Mutations in an antibody Fv modelled against a WIYLD domain-containing protein

The target was a WIYLD domain-containing protein from the 50 kb inversion clade.

Target sequence: MAPNPRVTNAYNAMRTLGISDDEVRPVLKRLLKVYGNSWELIEEDNYQTLVHAYFESMEYQVSTNFFYLSIYTSI

Starting Fv, numbered sequentially along each chain: VH: DVQLQESGPGLVKPSQSLSLTCTVTGYLVSMYSRWNWIRQFPGNELEWMGYIDHDEKTNYNPSLKSRISITRDTSKNQFFLQLNPVTTEDTATYYCARYLALTGSFAYWGQGTLVTVSA VL: DIKMTQSPSLMSASPGEKVTMTCSASSSIKYVYWYQQKPRSSPKPWIYLTSNLASGVPARFSGSGSGTSYSLTISSMEAEDAATYYCQQSSKGLYTFGAGTKLEIK

Predicted starting complex, target first:
């Protein structure tokens, strides 16, 4: 049994979007720190805060790899 | 790079409507993010006014809730502020800003536009 | 609603001096966020989650605090640090800013 049902519920919500537990874990840990363990703000509106944060983290990865993307699209 | 730019009339008469546009480049307003309006009064005090979410859900400062409307137009990649009616106490520099859930902060700000409310 | 009180409202420091400014919350909060603003510019994220420096912020800056009392410290003042600093908190989806501390170079 997962140790915290709120964590399990968050993973389940993100799985419906095709996002794995491993991908969600660092983002969720970050959000709990950012929002002072306010699960209500994370759970509100079908986990929209968690969805936003996940895609923001992907934006960082894309931005960091911008040079590689420019090379591929130019060649 | 995400950039935000405010535009609109710099002078508005009391009892009329204030309408501002934020034009966003480098990111789509339809993507997962919160798009905010924040204003700064002549005494330099900052006030968060509200946001519109990627699915058009809004959240407003309760002090403004009866007067504020935030909307968007994804085809122009813009979002808008309406404040109606205004008084001279609404004279301020108005900023649009993007909130990042990952940091919990207003990470991107426009340059600001001064709106003077005067008869 | 949580009120944020910044102190002092105005201060000055010579190059090399240690600078500390404070931000007090009317009730206990978890984290504070700091913004730097220079004249004719928009505020910039400076410190998030009480103690984490935003990208590009010099290492001489630090943030600390808990509960109702928070501070921003500059270990050694530089001329470019002259600016107004705002603290900010969020609670229940509401965001409030302090009135700012204006820091001037002597």
């Amino acid at each position: 049994m997962a140790p915290n049902p709120r964590v399990t519920n968050a993973y389940n919500a993100m799985r419906t979007l095709g996002i794995s537990d491993d991908e969600v874990r660092p983002v969720l840990k970050r959000l709990l720190k950012v929002y002072g363990n306010s699960w209500e703000l994370i759970e509100e509106d079908n986990y929209q805060t968690l969805v936003h944060a996940y895609f923001e983290s992907m934006e960082y990865q894309v931005s960091t790899n911008f040079f590689y993307l420019s090379i591929y699209t130019s060649i | 790079d995400v950039q935000l730019q405010e535009s609109g009339p710099g002078l508005v008469k009391p009892s009329q409507s204030l309408s501002l546009t934020c034009t966003v480049t480098g990111y789509l307003v339809s993507m997962y993010s919160r798009w905010n309006w924040i204003r700064q009064f002549p005494g330099n005090e900052l006030e968060w006014m509200g946001y519109i979410d990627h699915d058009e859900k809004t959240n407003y400062n309760p002090s403004l809730k009866s007067r504020i409307s935030i909307t968007r137009d994804t085809s122009k990649n813009q979002f808008f502020l309406q404040l109606n009616p205004v008084t001279t106490e609404d004279t301020a520099t108005y900023y649009c800003a993007r909130y990042l859930a990952l940091t919990g902060s207003f990470a991107y700000w426009g340059q600001g536009t001064l709106v003077t409310v005067s008869a | 609603d949580i009120k944020m009180t910044q102190s002092p409202s105005l201060m000055s420091a010579s190059p090399g001096e240690k600078v500390t400014m404070t931000c007090s919350a009317s009730s206990s909060i978890k984290y504070v966020y700091w913004y730097q603003q220079k004249p004719r510019s928009s505020p910039k994220p400076w410190i998030y989650l009480t103690s984490n420096l935003a990208s590009g912020v010099p290492a001489r800056f630090s943030g600390s605090g808990s509960g109702t009392s928070y501070s921003l410290t500059i270990s050694s003042m530089e001329a470019e640090d002259a600016a107004t600093y705002y603290c900010q908190q969020s609670s229940k989806g509401l965001y409030t800013f302090g009135a700012g501390t204006k820091l001037e170079i002597k």

All structures and binding changes were computed from predicted interfaces, and none was measured.

For heavy-chain S33G, the predicted result was a loss relative to the incumbent, the starting Fv. This CDR-H1 serine had only grazed target H52, and the mutant could not be placed reliably. Glycine may have loosened the loop.

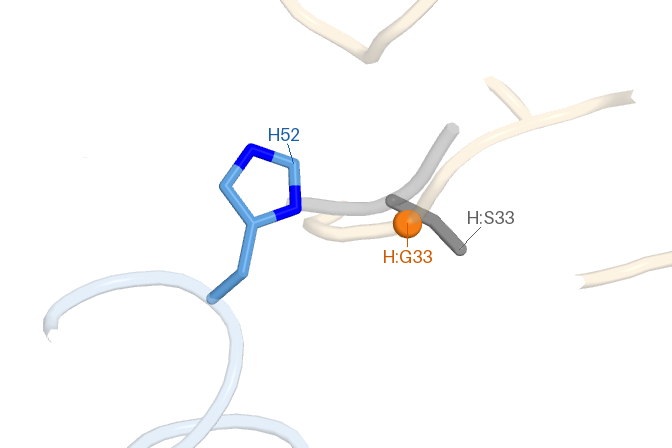
Heavy-chain S33G beside target H52, with the old side chain gray, the new one orange and target residues blue. Only one of the repeated predictions is pictured each time, with dashes for its possible hydrogen bonds; the discussion ignores those that don't recur across predictions.

Heavy-chain Y99R left predicted affinity about where it was and was not kept. The CDR-H3 tyrosine had brushed target Y35 and E56. Arginine brushed only E56, forming no salt bridge despite its complementary charge.

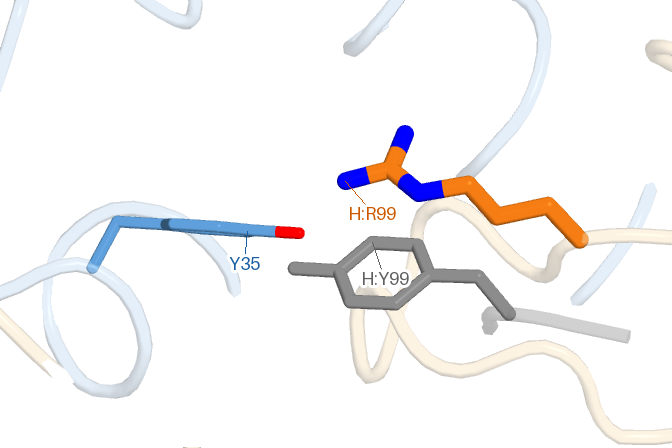
Heavy-chain Y99R with target Y35.

The heavy-chain G104Y + light-chain S91Q mutant was a weaker predicted binder than the incumbent. The CDR-H3 glycine had lain lightly against target Y35, while the CDR-L3 serine had no lasting contact. Both side chains grew, but without a dependable model of the complex, neither could be blamed.

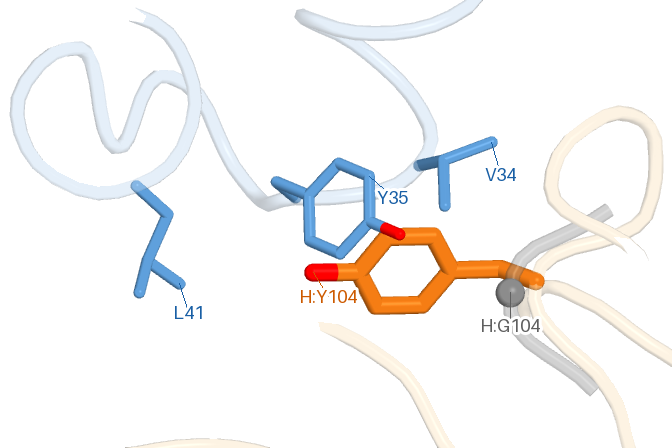
Heavy-chain G104Y overlaid on the earlier design's pose, with target V34, Y35 and L41.

With heavy-chain Y32F + H54T and light-chain Y31D, predicted engagement was preserved, and the incumbent stayed. Heavy-chain F32 still rested against target V51, H52 and F55, suggesting that the tyrosine hydroxyl was dispensable. Heavy-chain T54 kept the hydrogen bond to target H52 without the histidine's packing. In CDR-L1, aspartate gave up the tyrosine's contact with target V34 and its hydrogen bond to the K33 backbone.

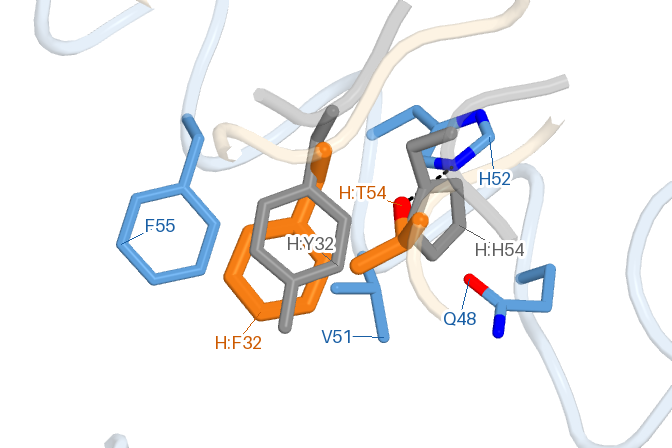
Heavy-chain Y32F + H54T with target Q48, V51, H52 and F55.

In silico, heavy-chain R98F + light-chain Y31M lowered affinity, and the pose was uncertain. Phenylalanine could not reproduce the CDR-H3 arginine's salt bridge to target E59, nor methionine the tyrosine's hydrogen bond to the target K33 backbone. Since the previous mutant had tolerated losing that tyrosine, the salt bridge was the likelier cost.

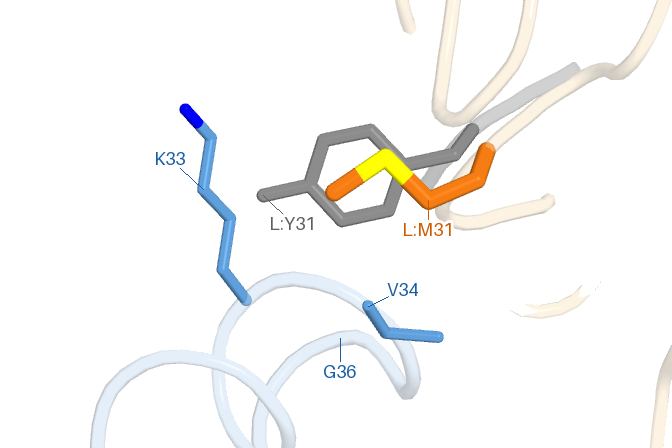
Light-chain Y31M overlaid on the earlier design's pose, with target K33, V34 and G36.

For heavy-chain H54D, the predicted result was a gain, and this mutant became the incumbent. In CDR-H2, aspartate kept the hydrogen bond to target H52 but shed the packing against it. Heavy-chain R34 and D53 gained hydrogen bonds to target Q48. A small hydrogen-bond acceptor may have suited H52 while letting these neighbours settle against the same helix.

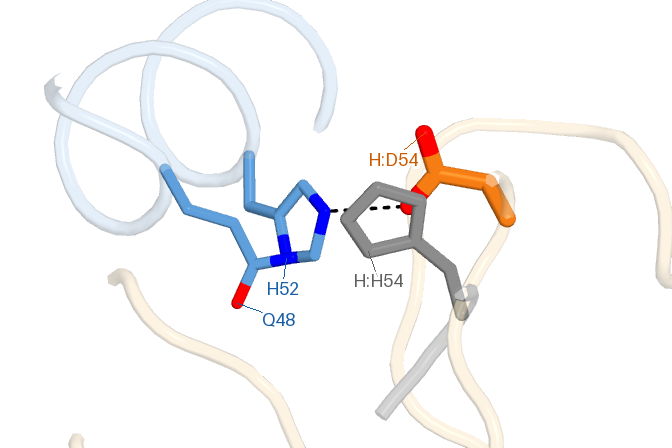
Heavy-chain H54D with target Q48 and H52.

Heavy-chain Y32F + S33R + Y99F greatly weakened predicted affinity and yielded no trustworthy pose. Y32F had been tolerated in an earlier combination, and heavy-chain Y99 had made only marginal contacts. Suspicion therefore fell on the long arginine replacing a small serine beside target H52, although it was not tested alone.

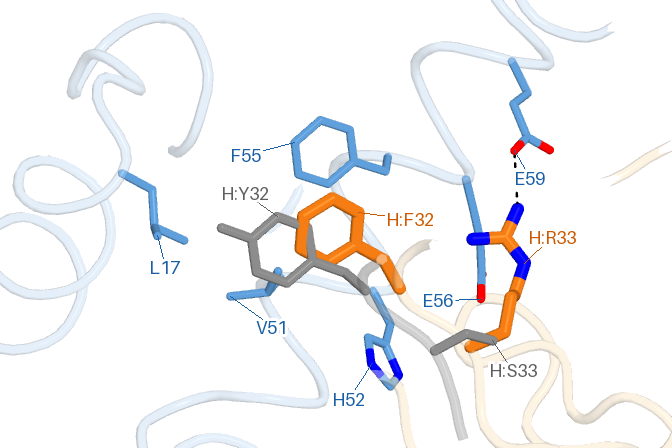
Heavy-chain Y32F + S33R with target V51, H52, F55 and E56.

The heavy-chain Y32W + R34A and light-chain L49V mutant was a weaker binder in the model. Tryptophan retained target V51, H52 and F55 and reached L17, while the CDR-L2 valine added target Y35 to the leucine's contact with V34. Alanine, however, lost the arginine's hydrogen bond to target Q48. The extra nonpolar contact apparently did not compensate.

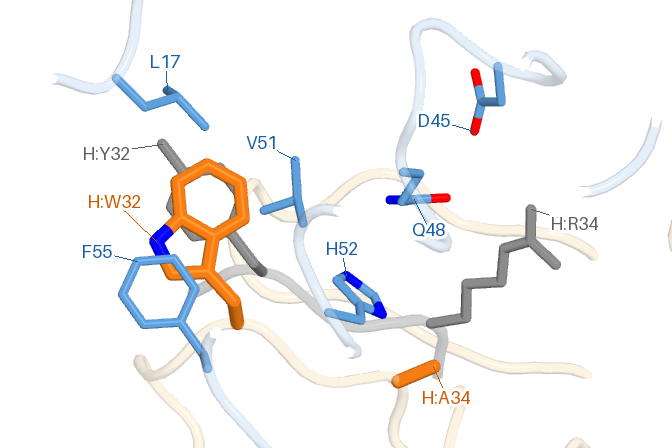
Heavy-chain Y32W + R34A with target L17, Q48, V51, H52 and F55.

With heavy-chain Y27N and light-chain K30L + L49H, engagement was expected to hold, and the incumbent was retained. Asparagine lost the CDR-H1 tyrosine's hydrogen bond and packing with target E59, and heavy-chain Y32 slipped off target H52. Light-chain L30 lost the lysine's faint contacts. Light-chain H49 stayed against target V34 and hydrogen-bonded to its backbone, possibly offsetting these losses.

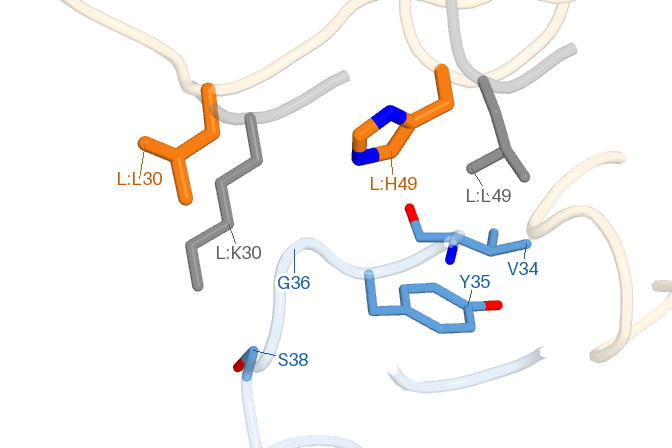
Light-chain L49H + K30L with target V34, Y35, G36 and S38.

Heavy-chain Y99R + L102E was computed to lower affinity. Arginine again remained marginal. The CDR-H3 leucine had lain against target A53, E56, S57 and Y60, whereas glutamate turned to target L31 and R30, forming a salt bridge with the latter. It kept the backbone hydrogen bond to target E56 but brought a like charge close to it, which plausibly contributed to the loss.

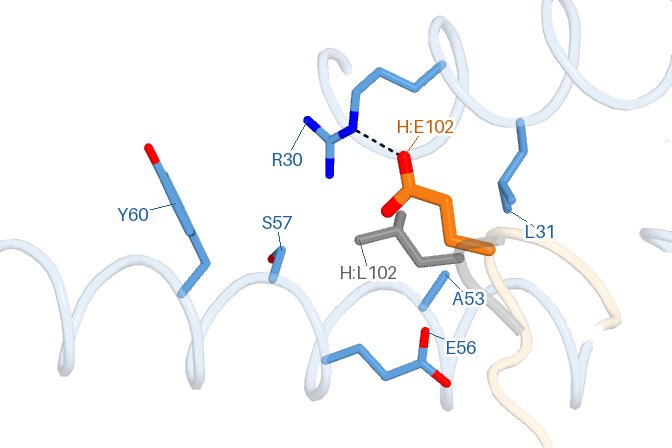
Heavy-chain L102E with target R30, L31, A53, E56, S57 and Y60.

For heavy-chain L102E + G104Y, the prediction was a large loss. Tyrosine nestled against target Y35, L41 and T49, hydrogen-bonding to E44, T49 and the L41 backbone. Yet glutamate again sat near target E56, the pose shifted, and heavy-chain A101 lost its packing with target A53. The new contacts may have come at the expense of the loop's overall fit.

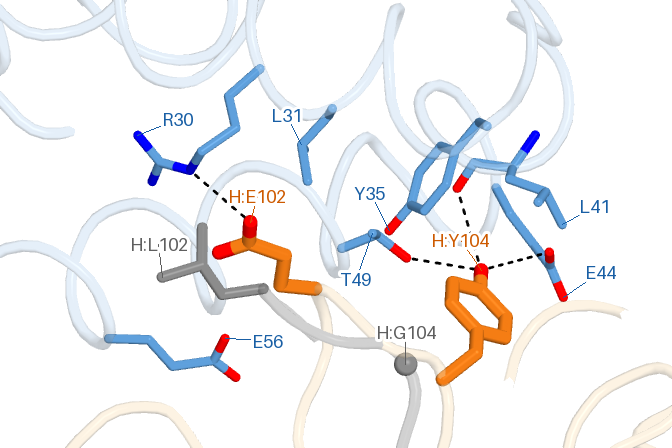
Heavy-chain L102E + G104Y with target R30, Y35, L41, E44, T49 and E56.

Heavy-chain Y99R + L100Q + G104Y improved predicted affinity, and all three mutations entered the incumbent. R99 now hydrogen-bonded to target T49 and H52, while Y104 lay against target L41 and T49 and hydrogen-bonded to E44. Q100 largely gave up the leucine's contact with target E56. Heavy-chain L102 shifted from target E56 and Y60 toward V34, heavy-chain R34 gained a salt bridge to target E44, and light-chain Y31 bonded to target S38. Since neither Y99R nor G104Y had brought a gain in earlier mutants, the benefit probably depended on their combined setting in CDR-H3.

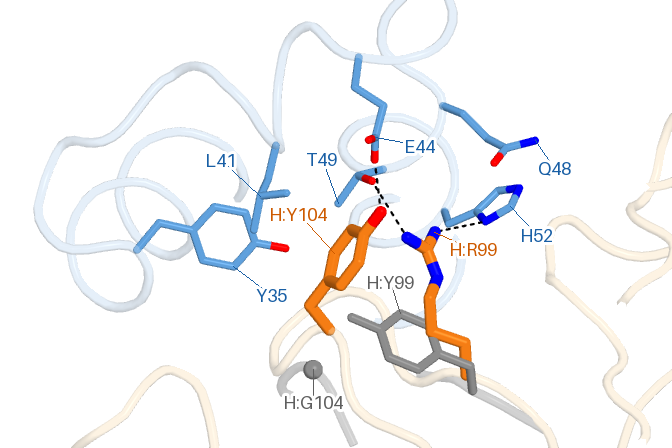
Heavy-chain G104Y + Y99R with target L41, E44, T49 and H52.

The heavy-chain D54H + L102E + Y104G mutant was a far weaker predicted binder. Histidine regained packing with target H52, and glutamate again paired with target R30 but lost the leucine's contact with V34. Glycine made a backbone hydrogen bond to target Y35 in place of the tyrosine's contacts. The links from heavy-chain R34 to target E44 and heavy-chain R99 to target H52 also vanished. Any of the three mutations could have contributed.

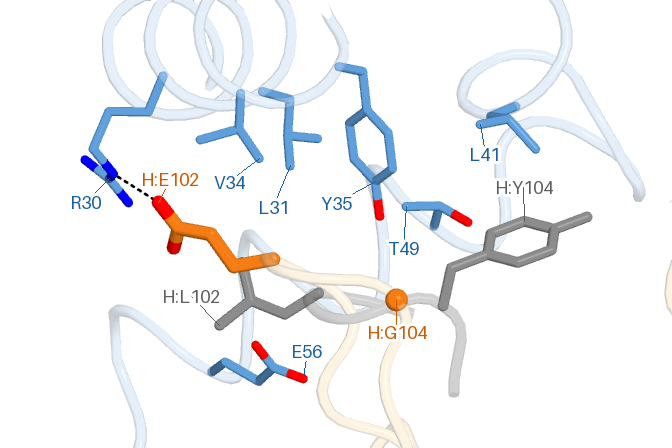
Heavy-chain L102E + Y104G with target R30, V34, L41, T49 and E56.

With heavy-chain S33T + Y104L, modelled engagement was preserved, and the incumbent stood. Threonine lost the serine's backbone hydrogen bond to target H52. Leucine met target Y35 and L41 but could not hydrogen-bond to E44. Heavy-chain R34 and K57 lost salt bridges to target E44 and D45, respectively, and heavy-chain R99 released target T49. These losses did not explain the parity, although hydrophobic bulk at position 104 may have sufficed.

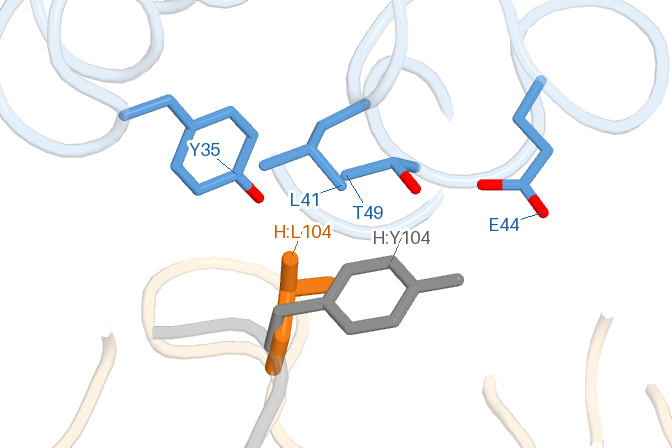
Heavy-chain Y104L with target Y35, L41, E44 and T49.

In silico, light-chain N52S did not appreciably alter affinity and was not adopted. The CDR-L2 asparagine had only skimmed target V34, so the shorter serine gave up little by falling out of reach.

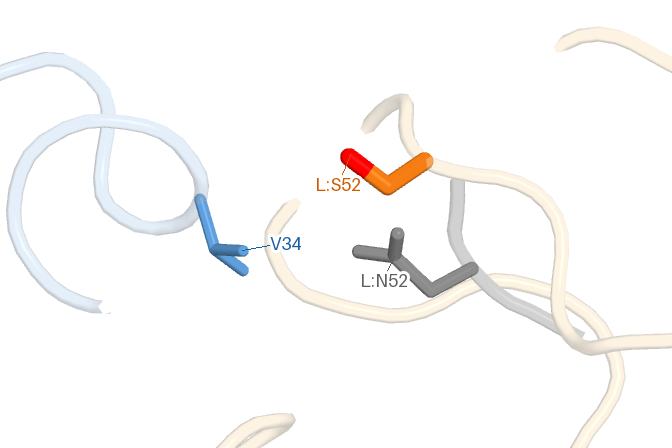
Light-chain N52S with target V34.

For light-chain T50A + G93K, the computed result was a gain, and both mutations joined the incumbent. Position 50 in CDR-L2 had no stable target contact before or after. In CDR-L3, lysine reached where glycine had not, lying along target E44 and D45 and forming a salt bridge with D45. Light-chain Y31 also gained a hydrogen bond to target E40. Positive charge at this acidic loop was the likely benefit, though it was not isolated.

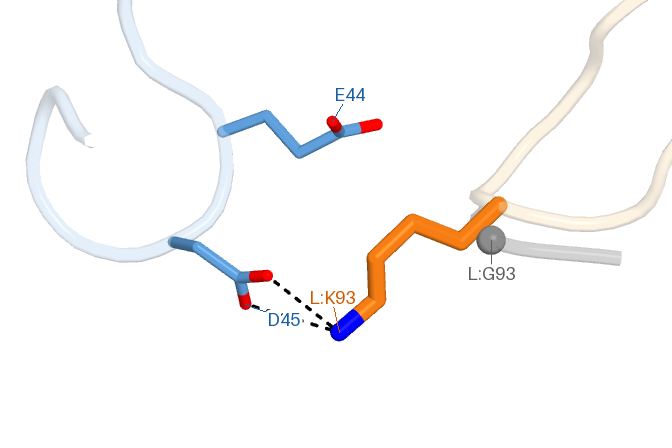
Light-chain G93K with target E44 and D45.

Heavy-chain M31R left predicted affinity essentially unchanged and was not kept. Neither side chain at this CDR-H1 position held a contact with the target, so the added charge had no lasting partner.

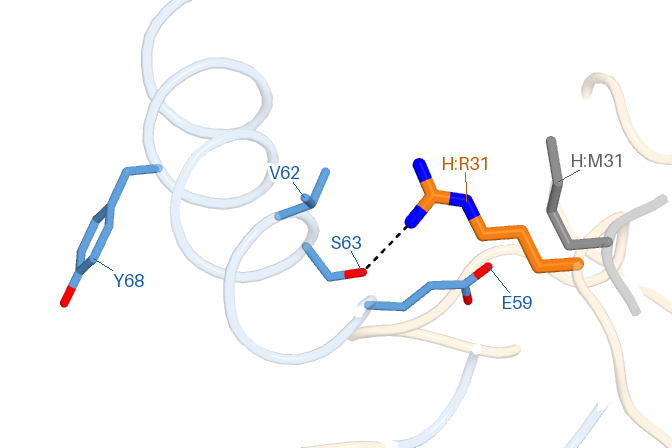
Heavy-chain M31R with target E59, V62, S63 and Y68.

The best design carried heavy-chain H54D + Y99R + L100Q + G104Y and light-chain T50A + G93K. It was predicted to bind far better than the starting Fv, with a confidently modelled interface.

Final sequence: VH: DVQLQESGPGLVKPSQSLSLTCTVTGYLVSMYSRWNWIRQFPGNELEWMGYIDDDEKTNYNPSLKSRISITRDTSKNQFFLQLNPVTTEDTATYYCARRQALTYSFAYWGQGTLVTVSA VL: DIKMTQSPSLMSASPGEKVTMTCSASSSIKYVYWYQQKPRSSPKPWIYLASNLASGVPARFSGSGSGTSYSLTISSMEAEDAATYYCQQSSKKLYTFGAGTKLEIK

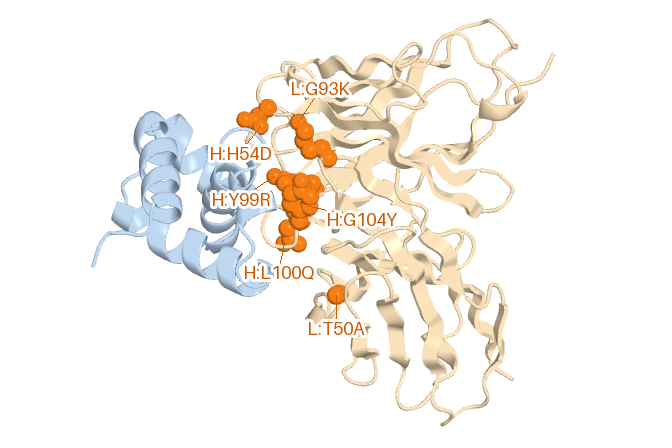
The final complex, with the target pale blue, the Fv pale orange and side chains differing from the start as orange spheres.

Overall, the predictions favored positive side chains that reached the target's acidic residues: heavy-chain R34 and light-chain K93 at the E44–D45 loop, heavy-chain R98 at E59 and light-chain K30 at E40. Along the helix bearing target Q48, T49 and H52, they favored hydrogen bonding from heavy-chain S33, R34, D53, D54 and R99, with an aromatic at heavy-chain 32 covering target V51, H52 and F55. Target V34, Y35 and L41 suited hydrophobic bulk from heavy-chain L102, light-chain L49 and, in the right CDR-H3 context, tyrosine or leucine at heavy-chain 104. The backbone of heavy-chain A101 and L102 anchored that loop to target Y35 and E56.

The predictions disfavored glycine at heavy-chain 33 and combinations that put arginine there, removed heavy-chain R34 or R98, or placed glutamate at heavy-chain 102, despite its salt bridge to target R30.